# Fitting a helical minibinder to protein D3-like from Bemisia tabaci

The site on protein D3-like, from the whitefly Bemisia tabaci, posed a problem of mixed chemistry. Built mostly from loops, it set aromatic rings and prolines among acidic and basic side chains, so a binder had to cover greasy surface without leaving nearby charges unpartnered.

Target sequence: MTCSKCLFLFGLWALFSHVTGQTGHATTEDDALLVYTPHPNLQNSLREHLIIPDLLKIGPEYVLDLNYGNKSVSFGNKFTPEELENEPTSLHWTCREDAFHTLIVVGLDAPAQKNHTDREWKHWIVGNIPANNITAGETIVPYQGVGFSFENGPHRMVFMVYEQPWQNTIDFSEKILAESPIRPRFDTRKFADKYSIGDPIAANFLICETNWPAPTKLTL

Starting binder, 66 residues: MTYEEKMNELRDEFYREAYRAKMEVKKEFPGLSFKERREIYYESYIEIKAEYEELEEELRRENERQ

Modelled complex:
Amino acid sequence: MTCSKCLFLFGLWALFSHVTGQTGHATTEDDALLVYTPHPNLQNSLREHLIIPDLLKIGPEYVLDLNYGNKSVSFGNKFTPEELENEPTSLHWTCREDAFHTLIVVGLDAPAQKNHTDREWKHWIVGNIPANNITAGETIVPYQGVGFSFENGPHRMVFMVYEQPWQNTIDFSEKILAESPIRPRFDTRKFADKYSIGDPIAANFLICETNWPAPTKLTL
Amino acid sequence: MTYEEKMNELRDEFYREAYRAKMEVKKEFPGLSFKERREIYYESYIEIKAEYEELEEELRRENERQ
Repeated sequence: MTCSKCLFLFGLWALFSHVTGQTGHATTEDDALLVYTPHPNLQNSLREHLIIPDLLKIGPEYVLDLNYGNKSVSFGNKFTPEELENEPTSLHWTCREDAFHTLIVVGLDAPAQKNHTDREWKHWIVGNIPANNITAGETIVPYQGVGFSFENGPHRMVFMVYEQPWQNTIDFSEKILAESPIRPRFDTRKFADKYSIGDPIAANFLICETNWPAPTKLTL
Repeated sequence: MTYEEKMNELRDEFYREAYRAKMEVKKEFPGLSFKERREIYYESYIEIKAEYEELEEELRRENERQ
């Protein structure tokens, strides 16, 4: 199979110097890297909520479908800390049946949107997920909802699914810290580069609104 | 270690203790509502936070001496 037009149009290895964009890295010449089209509605919402550029350079091709009970996550809809106390009850994404995936969930507004010194906050990381079966995955960072700190305002919580390379499992070194994870100042891109998982294939996000009572009420 | 690294370690320890306190409330009071557990957790949180704010201030004063 030597179609030079197909090779040129899709930016194969020999032509990478002239093709740019938000792509994963080329794996082999047999698996020519194709530039995908971001999901247009998700891409627009990610820009509107400044997740592009705060977390991502470009949105993924697919929407991550997820629910907390009967409530769907949908491009920045509002949730309460109570609704987020426990893990989502369902997650689904477009995937290859023979692939393994990594789910990364981060907060961008920790402790708050105006003062995000703890960005990115690790809320949840699950690796080695076969297809869509998250319960068969390996928990690297256990789920933590929003509301452990008492900072008010909107908190963006972003869910990202990555396809693992070569249909292989990964030995995540971070799993030894699962009992007492360090959650602040995560670097999702550095983590993705470390394990060669590329850009996310699916994403979604919500906004958790917090309005905590004042910690002290003095009657002078 | 640098001042910023020491400060980050204090904050990491604060967050770990706060998380542990939250999980202790959830474990000891499984029959309470979210709001009720939050109120109990809040009392622990403000005590832990006050302790770590004192440690941070002490570290800040030490750093100002260069």

All structures here were predicted, and every effect was computed from them rather than measured.

The binder presented two helices. On helix 1, D12 formed a salt bridge with target R185, while Y15 hydrogen-bonded to target D118 and lay against target W121 and F148. On helix 2, F34 and R37 met target E85, and R38, Y41, Y42 and Y45 gathered around target F150.

## 1. D12→T/Y15→F/K22→E

These helix 1 swaps left the predicted hold on the target far looser than that of the starting design. T12 gave up the salt bridge to target R185. F15 still lay against target D118 and W121 but had no hydroxyl for the hydrogen bond, and position 22 went from resting on target F148 to grazing target Q144. The binder shifted, and Y41 lost its bond to the backbone of target F148. The missing polar anchors were plausible causes, though no swap was tested alone.

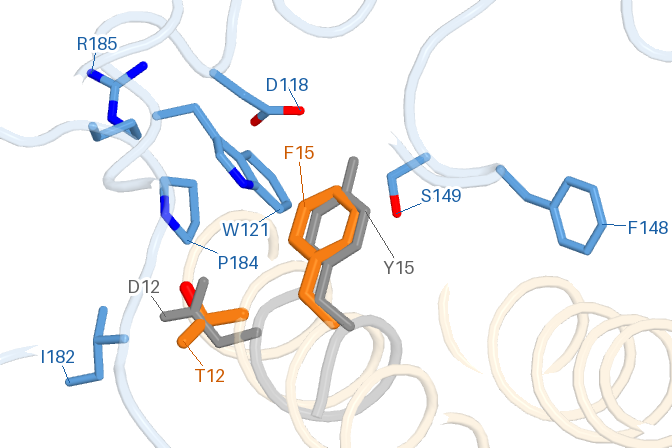
Y15→F and D12→T near target D118, W121 and R185, with old side chains gray, new ones orange and target residues blue. Only one of the repeated predictions is pictured each time, with dashes for its possible hydrogen bonds; the description keeps to bonds found in a majority of the models.

## 2. F34→H

The F34→H variant's modelled grip was looser than before. On helix 2, phenylalanine had covered target P81, E82 and E85. Histidine added a hydrogen bond to target E85 but let go of the proline, and K26 lost its bond to target N86. Despite its acidity, this patch seemed to prefer a larger, less polar ring.

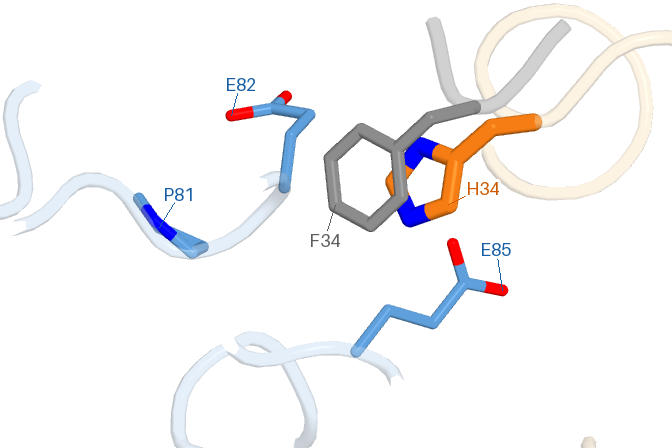
F34→H beside target P81, E82 and E85.

## 3. Y15→F/F34→G/Y42→F

The computed consequence of these swaps was greatly weakened binding. F15 again lacked the bond to target D118, and G34 had no ring to lay over target P81 and E82. On helix 2, F42 lost the tyrosine's bond to the backbone of target P215 and settled on target F148. The binder moved, with R38 replacing R37 as partner to target E85. New salt bridges apparently could not repay the loss of a ring and two hydroxyls.

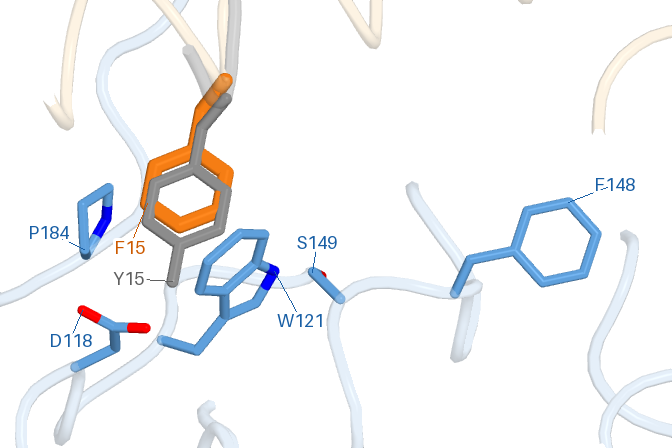
Y15→F among target D118, W121, S149 and P184.

## 4. R38→M

As a result of R38→M, predicted affinity was gained, and this variant became the running best. The arginine on helix 2 had leaned on target F150 and W212, whereas methionine lay against target F148 and W212. Y42 and Y45 also picked up target F148, although Y41 lost its backbone bond there. A flexible, uncharged side chain probably suited these aromatic surroundings better than a charge that needed water.

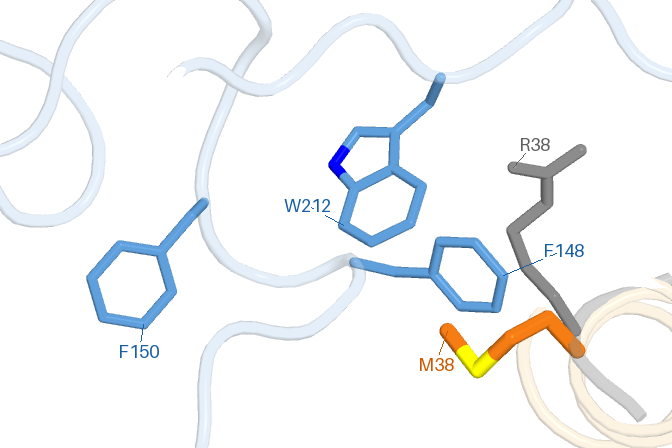
R38→M with target F148, F150 and W212.

## 5. R16→Y/Y45→Q

The expected effect of this pair was much weaker binding. R16 on helix 1 had rested on target S180, and tyrosine found no lasting partner. Q45 still reached target F148, but with a polar amide in place of a ring. Either change could have been costly, and new bonds from Y42 to the backbone of target P213 and A214 did not compensate.

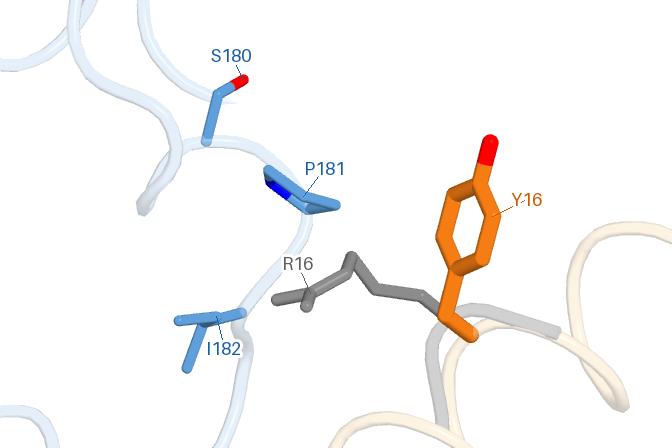
R16→Y near target S180, P181 and I182.

## 6. Y15→S/R37→Y/Y45→I

This combination left the modelled hold far looser than that of the running best. The binder could not be placed reliably, so its new contacts were unknown. The swaps had removed the ring against target D118 and W121, the charge paired with target E85, and a ring on target F148, presumably too much support to lose at once.

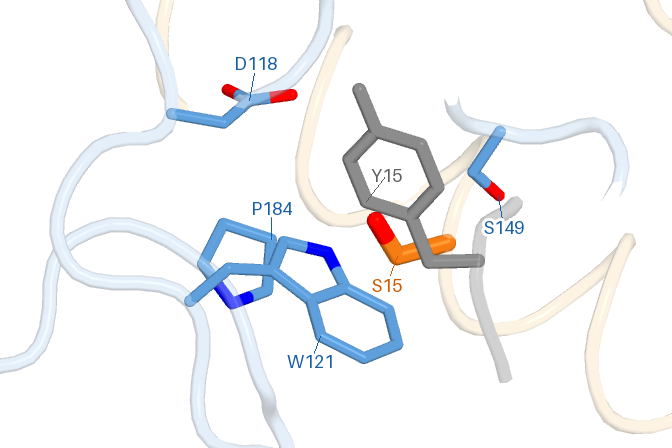
Y15→S with target D118, W121, S149 and P184.

## 7. D12→G/Y19→A

This variant's predicted grip was much looser than before. Glycine abolished the salt bridge to target R185, and N8 slipped off that arginine too. Further along helix 1, Y19 had bonded to the backbone of target Y143 and leaned on target Q144, which alanine only brushed. Glycine may also have destabilized the helix, but these costs could not be separated.

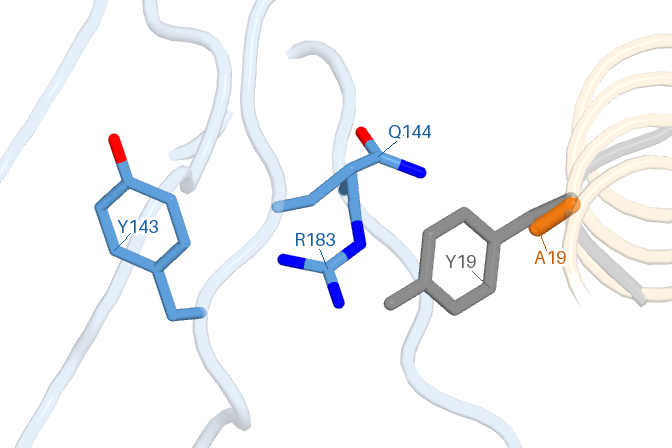
Y19→A beside target Y143, Q144 and R183.

## 8. N8→S/Y45→F

The consequence of these swaps, as modelled, was weakened binding. Position 8 on helix 1 traded packing against target R185 for a hydrogen bond to it, and F45 stayed on target F148 as tyrosine had. The contacts offered no clear explanation for the decline.

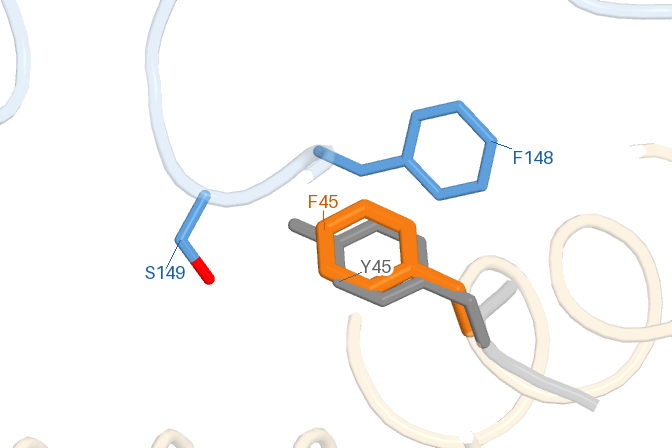
Y45→F next to target F148 and S149.

## 9. E53→N

With E53→N, computed affinity was neither appreciably gained nor lost. Neither side chain at this helix 2 position engaged the target consistently, which probably explained why removing the charge mattered so little. The running best still carried R38→M alone.

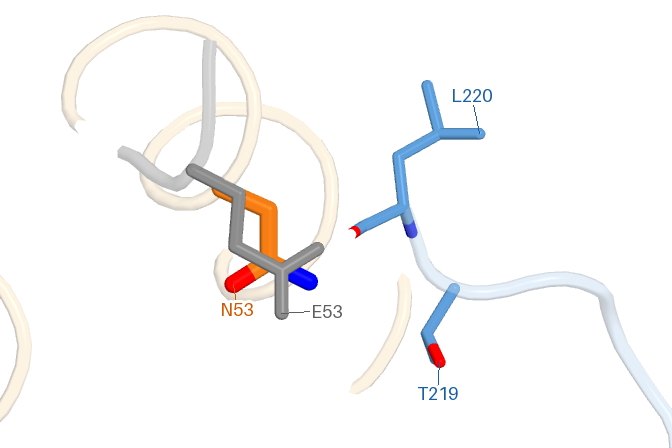
E53→N with target T219 and L220.

## 10. R11→K/K22→E/K49→L

The predicted effect of this trio was stronger binding, and all three swaps joined the running best. On helix 1, K11 formed a salt bridge with target D118, where arginine had made no lasting contact. Position 22 merely went from skimming target V146 and G147 to skimming target Q144, and K26 came to rest on target E85. Position 49 on helix 2 had no regular partner before or after. The salt bridge was the most visible explanation, but it was not isolated.

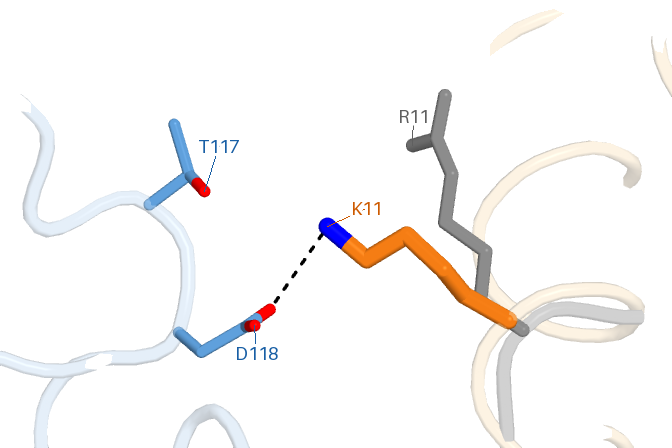
R11→K beside target T117 and D118.

## 11. E22→K/K27→R/M38→R

These swaps left the computed hold looser than that of the running best. K22 lost even the light touch on target Q144, while R27 gained a salt bridge to target E179. R38 occupied methionine's place against target F148 and W212. Elsewhere, R16 lost a bond to target S180 and K26 left target E85. Returning a charge to the aromatic patch was a likely cost, consistent with variant 4.

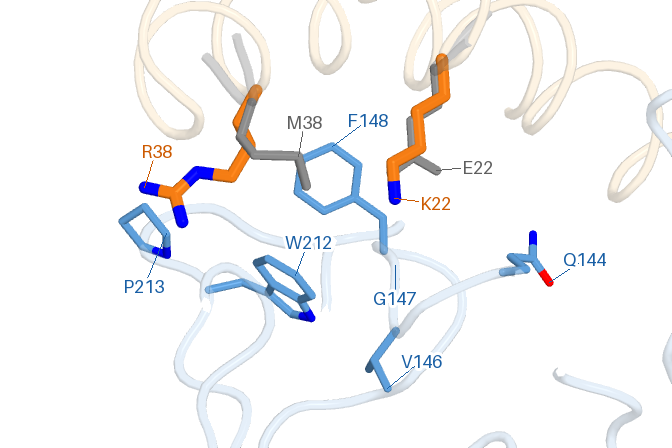
M38→R and E22→K with target Q144, F148 and W212.

## 12. E56→L

The E56→L variant's expected grip was about as tight as before, and the swap was not kept. Unlike glutamate, leucine at this helix 2 position reached target L218 and L220, and K11 and F14 also engaged that tail. However, K11 lost its salt bridge to target D118, and R16 its bond to target S180. The gains and losses appeared to cancel.

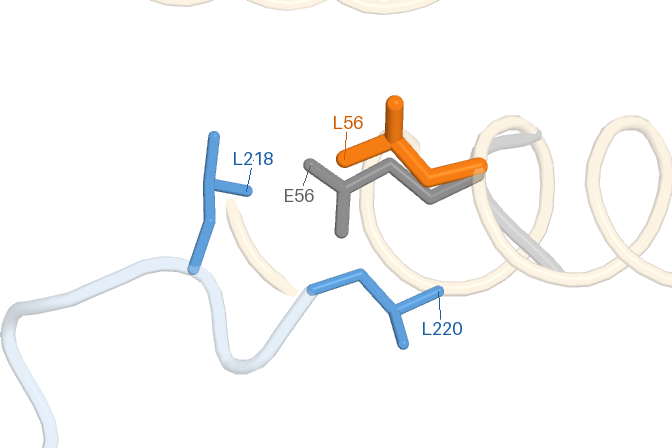
E56→L with target L218 and L220.

## 13. D12→E/E22→P

The predicted consequence of this pair was sharply weakened binding, with no trustworthy placement of the binder. Glutamate kept the charge that had paired with target R185 but carried it further out. E22 had hardly met the target, yet proline, lacking a backbone amide hydrogen, may have disrupted helix 1. Whether E12 alone would be tolerated remained open.

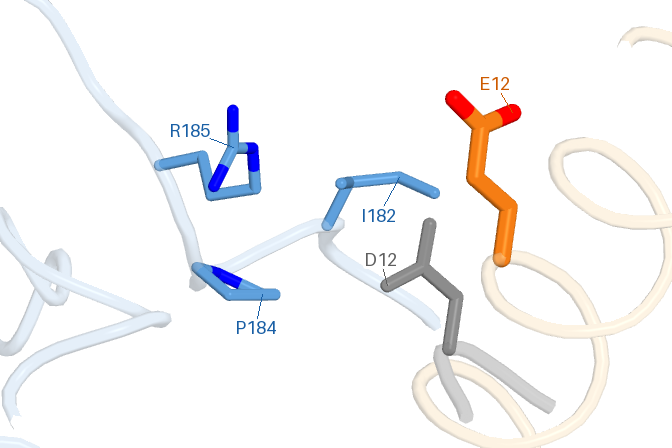
D12→E near target I182, P184 and R185.

## 14. N8→A/R16→K/F34→Y

After these swaps, modelled affinity was essentially unchanged, and the running best stood. A8 only grazed target R185. K16 stayed on target S180, without arginine's hydrogen bond or its contact with target P181. Y34 covered target P81, E82 and E85 just as phenylalanine had, suggesting that a six-membered ring preserved what histidine could not.

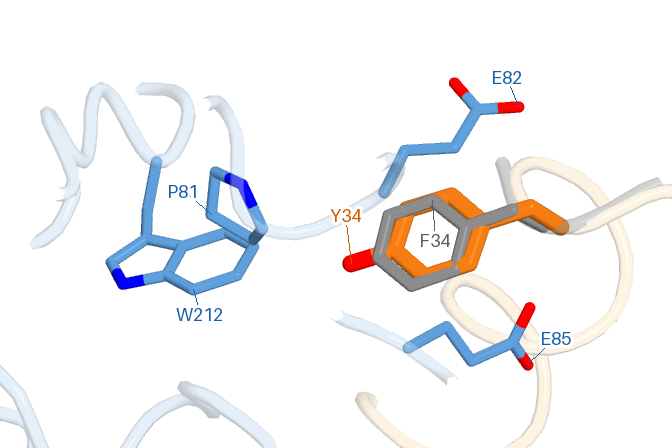
F34→Y beside target P81, E82 and E85.

## 15. Y19→R/R61→I

The expected effect of these swaps was stronger binding, and both were kept. R19 retained the packing on target Q144 and bonded to the backbone of target Y143, despite approaching the like charge of target R183. K26 now formed a salt bridge with target E85. Position 61 on helix 2 stayed clear of the target, so R19 seemed the likelier contributor, though an indirect effect of I61 could not be excluded.

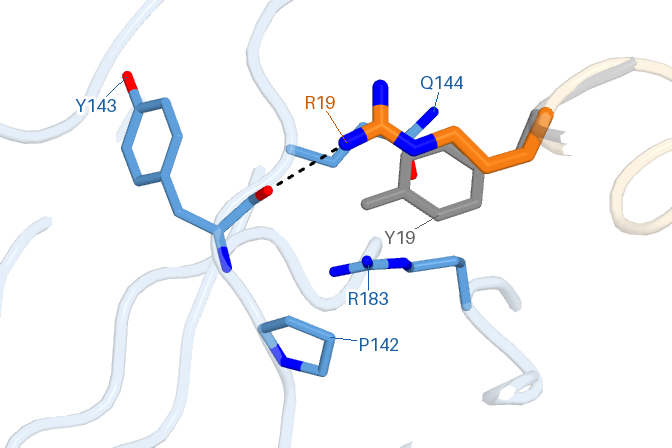
Y19→R among target Y143, Q144 and R183.

## The resulting design

The best design overall was variant 15, carrying R11→K/Y19→R/K22→E/R38→M/K49→L/R61→I. It was predicted to bind far better than the start, through a confidently modelled interface.

Final sequence: MTYEEKMNELKDEFYREARRAEMEVKKEFPGLSFKERMEIYYESYIEILAEYEELEEELRIENERQ

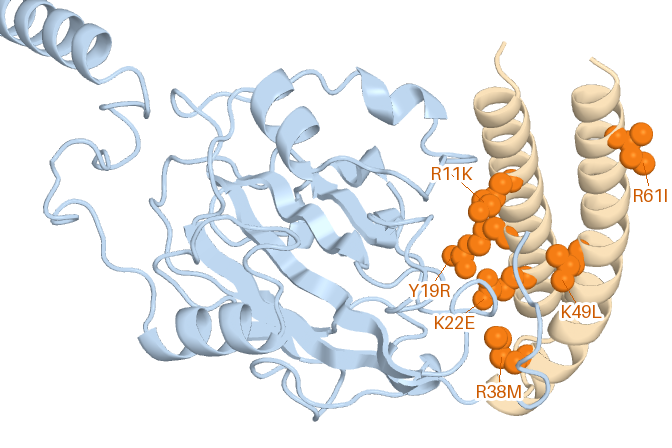
The final complex, with the target pale blue, the binder pale orange and side chains that differ from the start as orange spheres.

## What this target wanted from a binder

On helix 1, the predictions favored matched polar partners: aspartate at 12 for target R185, lysine at 11 and tyrosine at 15 for target D118, a long basic side chain at 16 beside target S180, and arginine at 19 for the backbone of target Y143. These preferences were inferred from combined swaps.

On helix 2, they favored phenylalanine or tyrosine at 34 over target P81 and uncharged methionine at 38 against target F148 and W212. In the final model, Y41, Y42 and Y45 surrounded target F148, K26 and R37 paired with target E85, and F14, L49 and Y52 covered target L220.

The predictions argued against histidine at 34 and arginine at 38. Less directly, they discouraged removing the Y15 hydroxyl, replacing Y45, trimming interface rings to small side chains, and putting glycine or proline into the helices.